# Building an Interface on a YceI-like Domain, One Swap at a Time

## The starting design and how it sits

The target is a bacterial lipid/polyisoprenoid-binding YceI-like domain-containing protein. The binder is a minibinder of 65 residues, with three helices joined by loops. Both the structures and the binding outcomes described here are computed from models of the two proteins together; none was measured.

Target sequence: MKSFFLVSLFFSFVLGANYKINESKVTYYGNHYLHKWEGSSSNIKGGVSFNKFNGKYQCSLTIPLNTFSSGNANRDSNMLIYCKAFDFPAIQFQSTSISLNQKSIDIEGSIDFAGIRRPLKTTAIINELSDEYFSIEGQFEISLSEFEIKRPSLMFVKIEDNMQIQYLIKGVINE

Starting binder sequence: SEEELEKKLEEILQYLREYLKESLKEGRITKEEIKDFLEEVKEAFKENPEEFLKEFERFKKGDEF

The predicted pose of the binder on its target:
Amino acid sequence: MKSFFLVSLFFSFVLGANYKINESKVTYYGNHYLHKWEGSSSNIKGGVSFNKFNGKYQCSLTIPLNTFSSGNANRDSNMLIYCKAFDFPAIQFQSTSISLNQKSIDIEGSIDFAGIRRPLKTTAIINELSDEYFSIEGQFEISLSEFEIKRPSLMFVKIEDNMQIQYLIKGVINE
Amino acid sequence: SEEELEKKLEEILQYLREYLKESLKEGRITKEEIKDFLEEVKEAFKENPEEFLKEFERFKKGDEF
């Protein structure tokens, strides 16, 4: 009995799972002395796969820029222009490391945005994690100037360069 | 004239202080941040007053980014 339990537990630990993202929300927060705004997308495409050969999870995500809405159509159109969406219509993320802790997930990878690739590190809080389902949330910040994104001005004062991003990502098993 | 431009600048600064009163009251901005912003406004106005005044009139009409 004890031997079969240990073998079963070990075998389950080695067999990871693939997940498809089925619900998401990514929110950006813009700041200026005179005005604050936010925009969000619920259209993250991609998933999480388990690589049997190295025993590691990999994550690949795509967010089309034209799926962000701030509630202001002129602002959304201007965002597409500033982010060079005609040439680079989507944000791409590829993980290089995913490490699970008891209540959190440390995620490292690269983000392609507006034609520039930059490293990204974020720690997500685990809301739920099972063989069939996950829900995680977290936040990180980006620098618009590091992506060579033109920062619009109001009263000749530019918007804040550092922009907070919040995310909620839910996935289901994808055999 | 220089005197007219200085009067316009003071009107702009007062307008912006009033605009920011609720944000200050609600803690969304600090007094130091208002001071920093108004100094940037002063510098921008002095560099090109005519272009600044056009921008200010668009701002008062509710133009946003």

The site combines a strand segment, including the target's N31, H32, H35, K36 and W37, with loop residues Y33, L34 and P152 to V157. Much of it is greasy or aromatic, with positive charge at K36 and R75.

In the starting model, the binder's helix 1 rested L16, Y19 and L20 against the target's L34. Helix 2 placed E33 and F37 on Y33, with F37 also reaching L34 and V157, while E40 touched V157 and A44 touched F156. Helix 3 set F52, E55, F56 and F59 along the 154 to 156 stretch. At the tail, E64 formed a salt bridge with R75, and F65 nestled among H32, W37, P152, S153, L154 and I159.

Each trial below changed two binder residues in the parent sequence, the best design so far. A variant became the new parent only if it was predicted to bind better.

## Trial 1: F59N/F65T

Predicted change in binding for F59N/F65T: a decrease. The parent sequence stayed as it was. In it, F59 on helix 3 packed against the target's L34, L154 and M155, and F65 in the tail loop contacted six residues, while its backbone hydrogen-bonded to R75. The variant's model was too uncertain to show what N59 and T65 touched. A likely reason is that both swaps put smaller, polar side chains where aromatic rings had met a largely nonpolar surface.

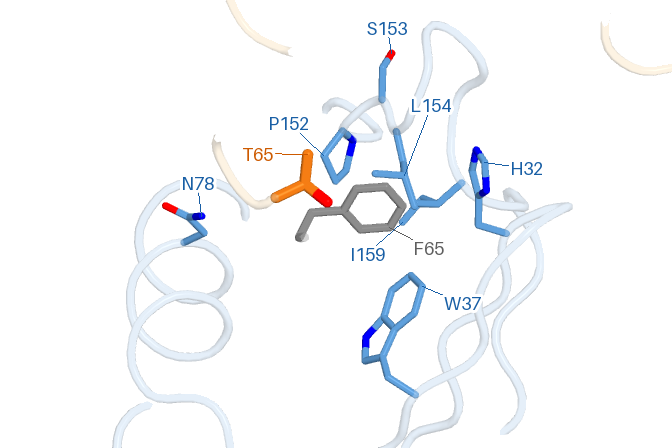
Close-up of the F65T swap, with the old side chain in gray, the new one in orange and target residues in blue, including H32, W37, P152, L154 and I159. Dashes in these pictures mark polar contacts in a single prediction; a bond that most other predictions lack is treated as absent in the text.

## Trial 2: F37V/E51R

With F37V/E51R in place, the binder's predicted affinity slipped, and the swaps were not kept. F37, on helix 2, had lain across the target's Y33, L34 and V157. E51, on helix 3, had made only glancing contact with F156. No reliable placement emerged for either new side chain. Valine is smaller than phenylalanine and has no ring, so it may have covered less of that patch. The share owed to E51R cannot be separated out.

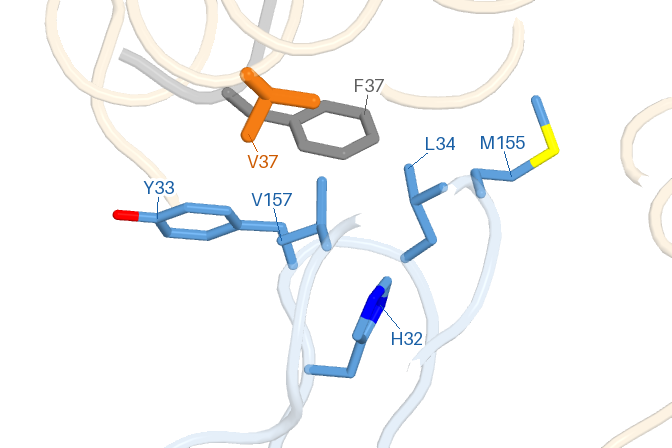
Close-up of the F37V swap, with the target's H32, Y33, L34, M155 and V157.

## Trial 3: F56I/F59Y

One would expect the F56I/F59Y variant to bind the target more weakly than the parent sequence, which therefore remained in place. Both positions are on helix 3: F56 packed on the target's M155, and F59 on L34, L154 and M155. The variant's contacts could not be modelled with confidence. Tyrosine resembles phenylalanine but carries a polar hydroxyl, which may have sat poorly among those nonpolar neighbors. Isoleucine at 56 may also have contributed.

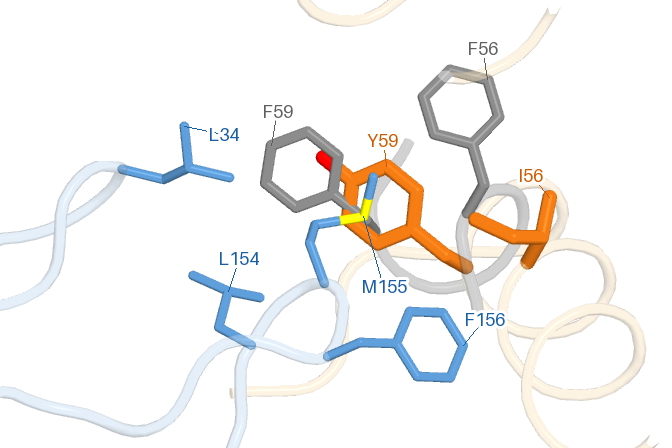
Close-up of the F59Y and F56I swaps, with the target's L34, L154, M155 and F156.

## Trial 4: E40W/F52V

Relative to the parent sequence, E40W/F52V seemed to disfavor complex formation in the predictions, and it was set aside. E40, on helix 2, had packed on the target's V157; F52, on helix 3, had packed on M155 and F156. The variant gave no dependable pose. One swap added a great deal of bulk and the other removed some, so either change in size could have disturbed the fit. The trial does not show which mattered.

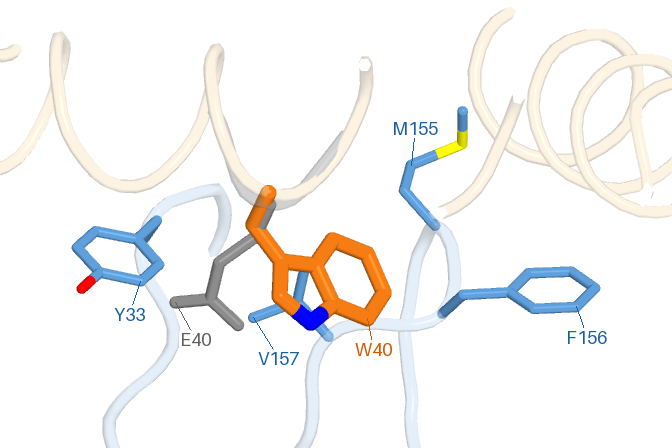
Close-up of the E40W swap, laid onto the pose of the earlier design, with the target's Y33, M155, F156 and V157.

## Trial 5: F52D/F56T

Predicted change in binding for F52D/F56T: a decrease, leaving the parent sequence unchanged. F52 had touched the target's M155 and F156, and its helix 3 neighbor F56 had touched M155. What replaced those contacts is unclear, because the model did not settle on a trustworthy arrangement. Aspartate brings a negative charge and threonine a polar group to a nonpolar surface, which probably made both poor substitutes for phenylalanine.

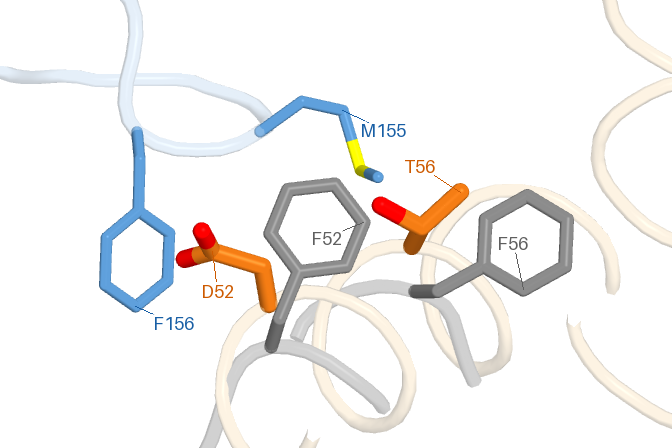
Close-up of the F52D and F56T swaps, laid onto the pose of the earlier design, with the target's M155 and F156.

## Trial 6: F52P/E55R

Where F52P/E55R was made, the binder's affinity was predicted to slip, and neither swap was carried forward. In the parent sequence, F52 and E55 both lay against the target's M155 and F156 from helix 3. Their replacements had no confidently modelled contacts. Proline fits badly inside a helix, so F52P may have disturbed the segment that holds this surface. E55R also reversed a charge, and its separate effect is unknown.

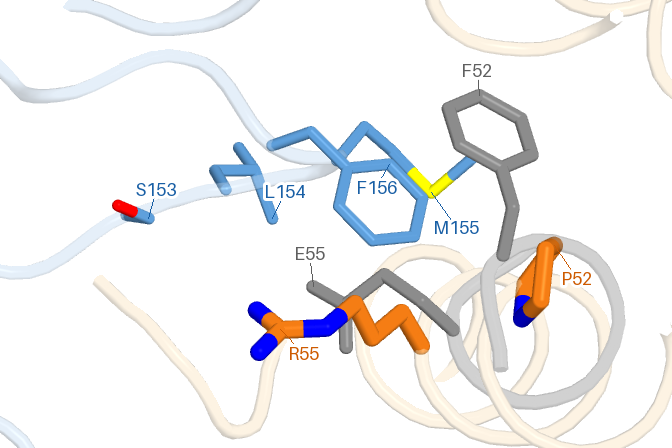
Close-up of the E55R and F52P swaps, with the target's S153, L154, M155 and F156.

## Trial 7: L16G/E51Q

One would expect the L16G/E51Q variant to bind more weakly than the parent sequence, which was retained. L16, on helix 1, had packed on the target's L34, whereas E51 had only brushed F156. The new contacts could not be read from the model. Glycine has no side chain beyond a hydrogen, so the likeliest loss was leucine's nonpolar cover over L34, though E51Q cannot be excluded.

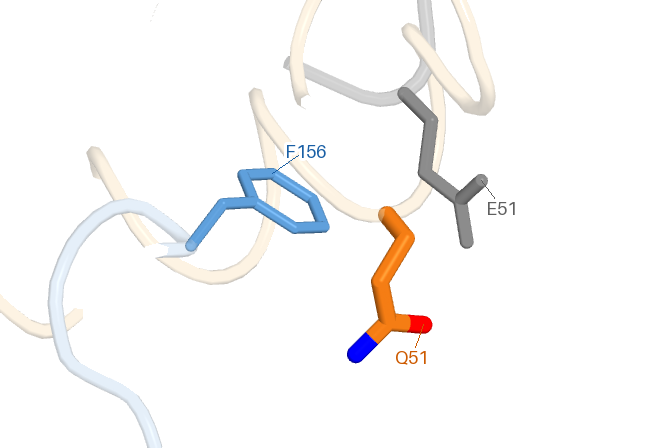
Close-up of the E51Q swap, with the target's F156.

## Trial 8: E40M/F59L

Relative to the parent sequence, E40M/F59L seemed to leave complex formation unaffected in the predictions. With no gain, it was not adopted. M40 kept the contact with the target's V157 and added one with Y33. L59 touched the same three residues as F59 had: L34, L154 and M155. Leucine is smaller than phenylalanine but still nonpolar, which may be why the contacts at 59 survived.

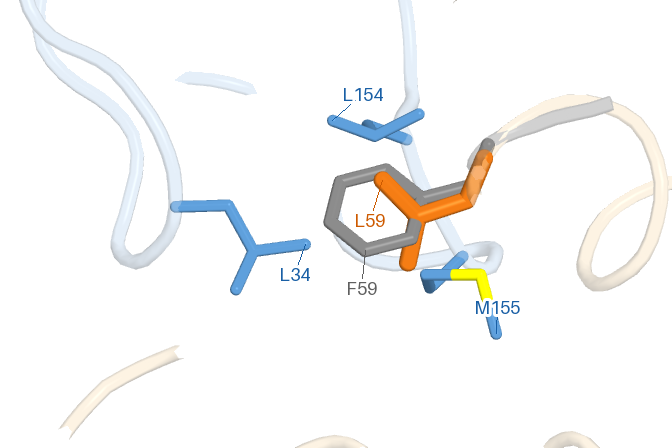
Close-up of the F59L swap, with the target's L34, L154 and M155.

## Trial 9: A44K/E51D

Predicted change in binding for A44K/E51D: an increase. Both swaps were carried forward into a new parent sequence. K44 still packed on the target's F156, while D51 had no steady contact. The larger differences came from a shift in the pose. On the binder, S23 gained a hydrogen bond to the backbone of Y33, E26 a salt bridge with K36, and R28 packing on N31. E40 lost V157, and F65 left H32 and W37. The new pairing of opposite charges at E26 and K36 may have helped, but neither swap can be credited alone.

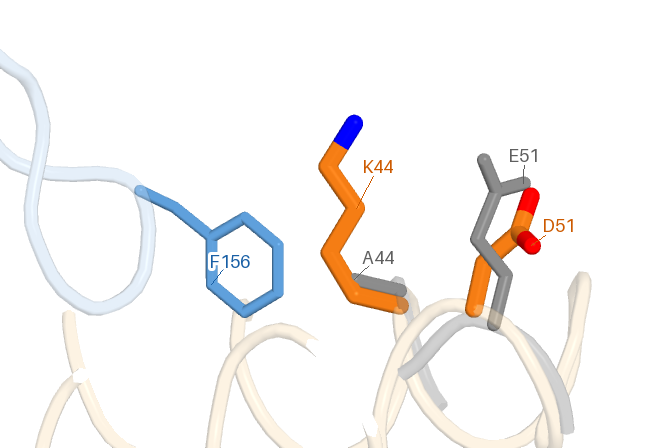
Close-up of the A44K and E51D swaps, with the old binder laid onto the new pose and the target's F156 shown.

## Trial 10: K44A/F52Y

With K44A/F52Y in place, the predicted affinity slipped by a large margin, so K44 and F52 stayed in the parent sequence. A44 barely met the target's F156. Y52 kept its packing on M155 and F156 and even gained a hydrogen bond to the backbone of M155. Yet the pose moved again: the S23, E26 and R28 contacts gained in trial 9 disappeared, while E40 regained V157 and also bonded to Y33. Losing the E26 to K36 charge pair may explain part of the drop.

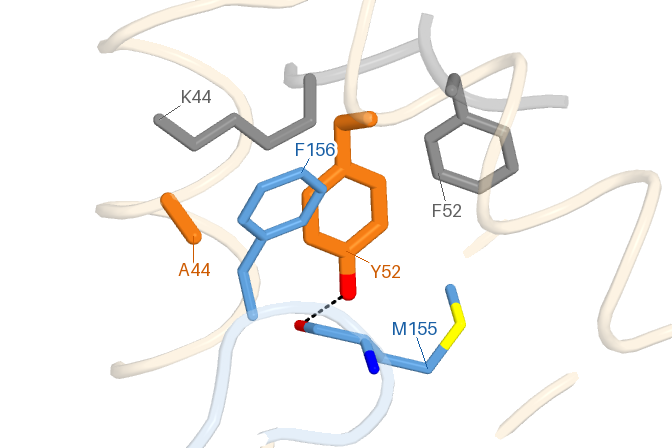
Close-up of the F52Y and K44A swaps, with the target's M155 and F156.

## Trial 11: F59K/F65W

One would expect the F59K/F65W variant to bind far more weakly than the parent sequence, which was kept. F59 now packed on the target's L34, H35 and M155. F65 was surrounded by M79, Y82, L144, I149, P152, I159 and M163, with a backbone hydrogen bond to W37. The variant had no dependable pose. Lysine's positive charge was probably unwelcome beside L34 and M155; tryptophan's greater bulk at 65 may have added to the problem.

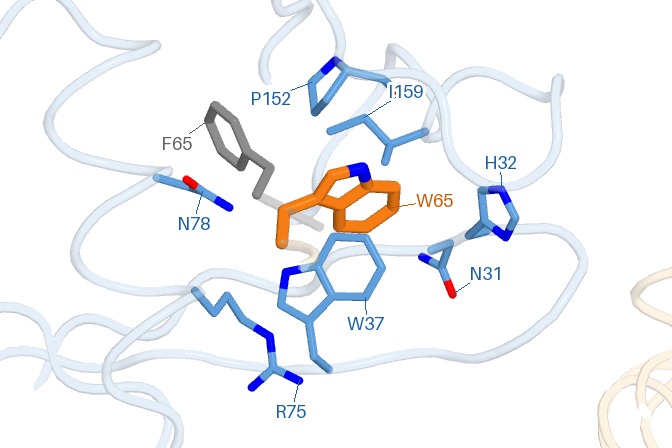
Close-up of the F65W swap, laid onto the pose of the earlier design, with the target's N31, H32, W37, R75, N78, P152 and I159.

## Trial 12: L16H/E33D

Relative to the parent sequence, L16H/E33D seemed to disfavor complex formation strongly in the predictions, and it was dropped. L16 had packed on the target's L34, and E33, on helix 2, on Y33. Neither replacement could be placed with confidence. Histidine is more polar than leucine and so probably a poorer partner for L34. Aspartate is shorter than glutamate, but its part in the result was not isolated.

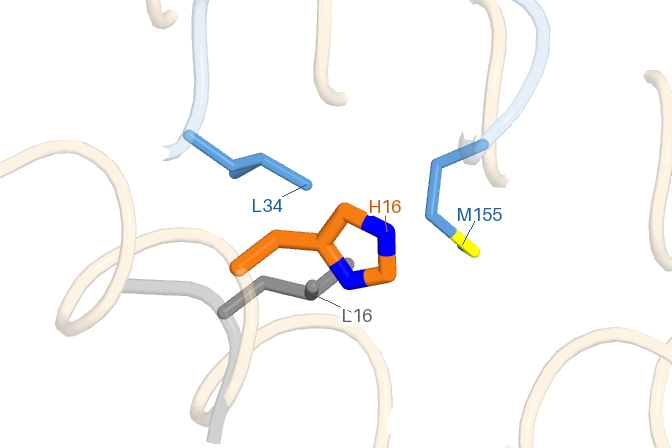
Close-up of the L16H swap, laid onto the pose of the earlier design, with the target's L34 and M155.

## Trial 13: S23Y/F59Y

Predicted change in binding for S23Y/F59Y: a large decrease. The parent sequence kept S23, whose side chain hydrogen-bonded to the backbone of the target's Y33, and F59, which packed on L34, H35 and M155. The variant's own contacts remained unresolved. Tyrosine is much bulkier than serine and may not have fitted at 23. Y59 had also been present in the weaker variant of trial 3, so either swap could have contributed.

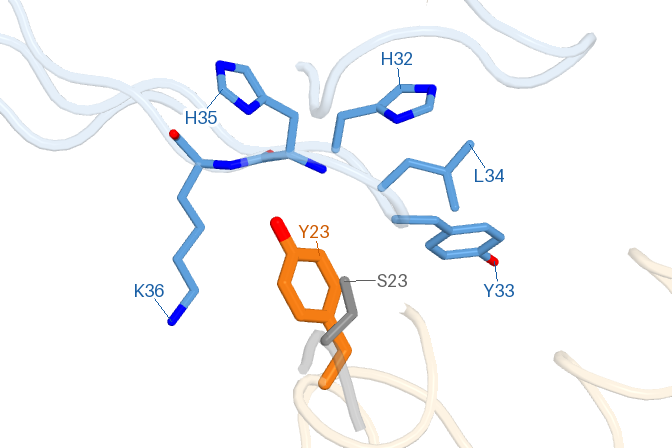
Close-up of the S23Y swap, with the target's H32, Y33, L34, H35 and K36.

## Trial 14: L20E/K44V

Where L20E/K44V was made, affinity was predicted to slip sharply, and the parent sequence was left alone. L20, on helix 1, had rested on the target's L34, and K44, on helix 2, on F156. No clear pose showed where E20 and V44 went. Putting a negative charge in place of a leucine that faced another leucine is a plausible cause, although the loss of K44 may have mattered too.

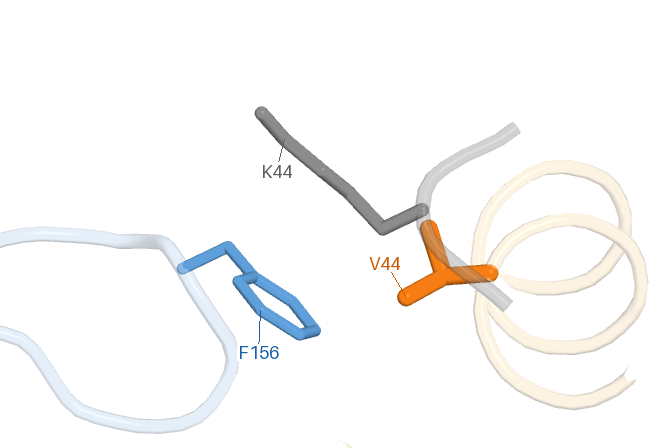
Close-up of the K44V swap, with the target's F156.

## Trial 15: E40M/E64Y

One would expect the E40M/E64Y variant to bind the target more tightly than the parent sequence, and it became the new parent. E40 had barely reached the target's F156; M40 packed on it. E64 had a salt bridge with R75, a hydrogen bond to H35 and packing on W37 and L154. Y64 gave up the charge pair and packed on H35 and L154. Nearby, F65 regained H32 and W37, with a backbone hydrogen bond to H35. Nonpolar methionine probably suited F156 better than charged glutamate, but the two swaps were not separated.

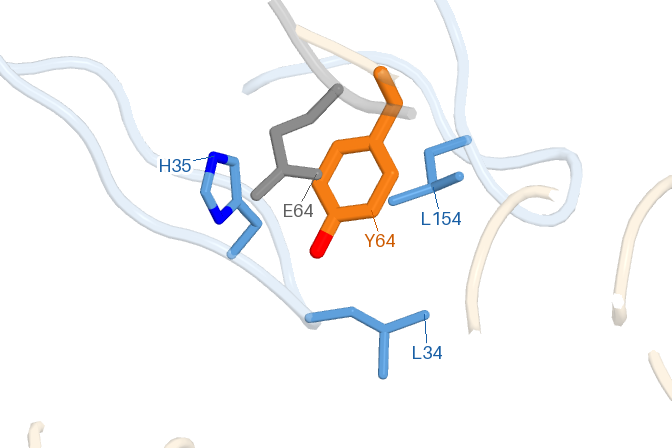
Close-up of the E64Y swap, with the old binder laid onto the new pose and the target's L34, H35 and L154 shown.

## Trial 16: E26S/R28Y

Relative to the parent sequence, E26S/R28Y seemed to disfavor complex formation in the predictions, so E26 and R28 were kept. E26 had packed on the target's K36 and formed a salt bridge with it; S26 made no steady contact. Y28 kept the hydrogen bond to the backbone of H32 and the packing on K36, but lost N31. It also removed a positive charge close to K36. The missing salt bridge at 26 is the likelier cost, though S23 lost its hydrogen bond as well.

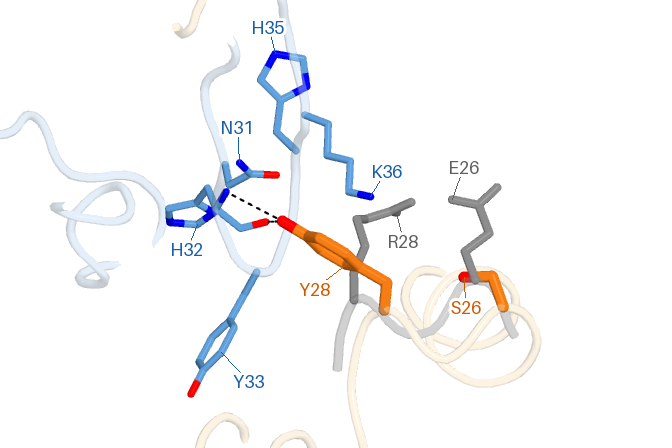
Close-up of the R28Y and E26S swaps, with the old binder laid onto the new pose and the target's N31, H32, Y33, H35 and K36 shown.

## Trial 17: F52I/F59L

Predicted change in binding for F52I/F59L: an increase, and both swaps entered the parent sequence. I52 held the same target residues as F52 had, M155 and F156. L59 kept L34 but gave up L154 and M155. Elsewhere, D51 gained packing on F156 and R58 gained packing on L154. Both new side chains are smaller yet still nonpolar, which may have let neighboring residues settle closer. Their individual contributions are unknown.

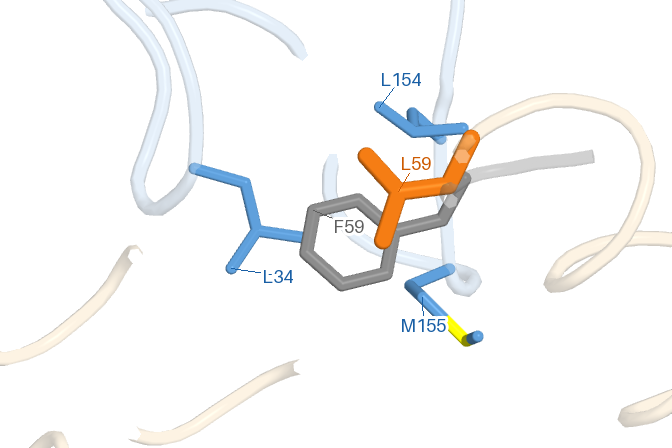
Close-up of the F59L swap, with the target's L34, L154 and M155.

## Trial 18: S23A/M40L

With S23A/M40L in place, the binder's predicted affinity was preserved, so the parent sequence did not change. A23 lost the hydrogen bond to the backbone of the target's Y33 and barely touched that residue. L40 made only light contact with M155, F156 and V157, where M40 had packed on F156. The contacts alone do not explain why these apparent losses had no predicted cost.

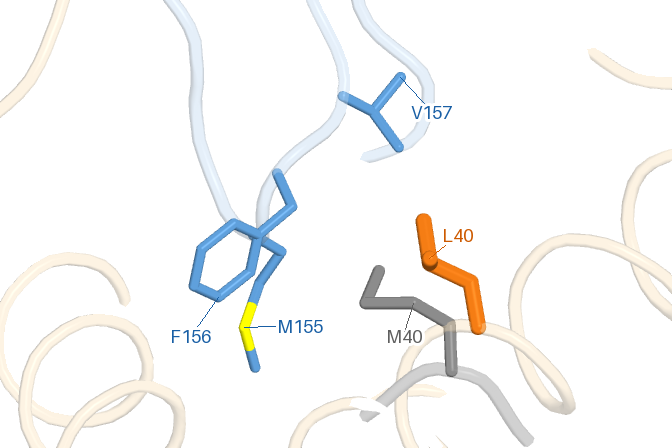
Close-up of the M40L swap, with the target's M155, F156 and V157.

## The final design

The best design was the one from trial 17, which carried A44K, E51D, E40M, E64Y, F52I and F59L. It was predicted to bind far better than the starting design, with a confidently modelled interface.

Final binder sequence: SEEELEKKLEEILQYLREYLKESLKEGRITKEEIKDFLEMVKEKFKENPEDILKEFERLKKGDYF

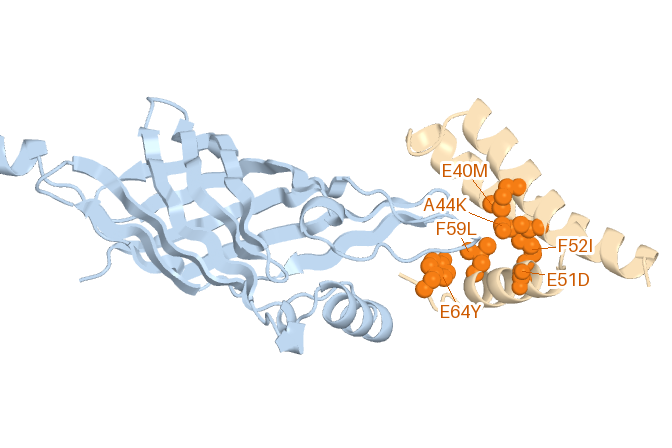
The whole final complex, with the target in pale blue, the binder in pale orange and the side chains that differ from the start as orange spheres.

## What this target wants from a binder

The predictions favor a nonpolar core facing the target's L34 and its 154 to 157 loop. On helix 1, leucine at 16 and 20 suited L34; variants with glycine or histidine at 16, or glutamate at 20, did worse. On helix 2, F37 spanned Y33, L34, M155 and V157, and its one replacement, valine, came with a weaker prediction. On helix 3, position 52 worked with phenylalanine or isoleucine, and 59 with phenylalanine or leucine. Polar or charged side chains at either were best avoided, even tyrosine. Nonpolar character may not suffice at 52, since valine and proline also appeared in weaker variants. F56 was best left alone, as both of its replacements did.

Around this core, the predictions favor a few polar contacts. E26 paired with K36, and losing that pair accompanied weaker predictions twice. Lysine at 44 was preferred to alanine or valine, and aspartate at 51 appeared in every improved design. Position 40 accepted methionine, and perhaps leucine, while tryptophan appeared only in a weaker variant. S23 tolerated alanine but perhaps not tyrosine. In the tail, F65 should stay phenylalanine, since neither threonine nor tryptophan fared well, and tyrosine at 64 looked promising on its single trial.

All these lessons carry one doubt: every trial changed two residues together, so each position's role is an inference drawn from pairs.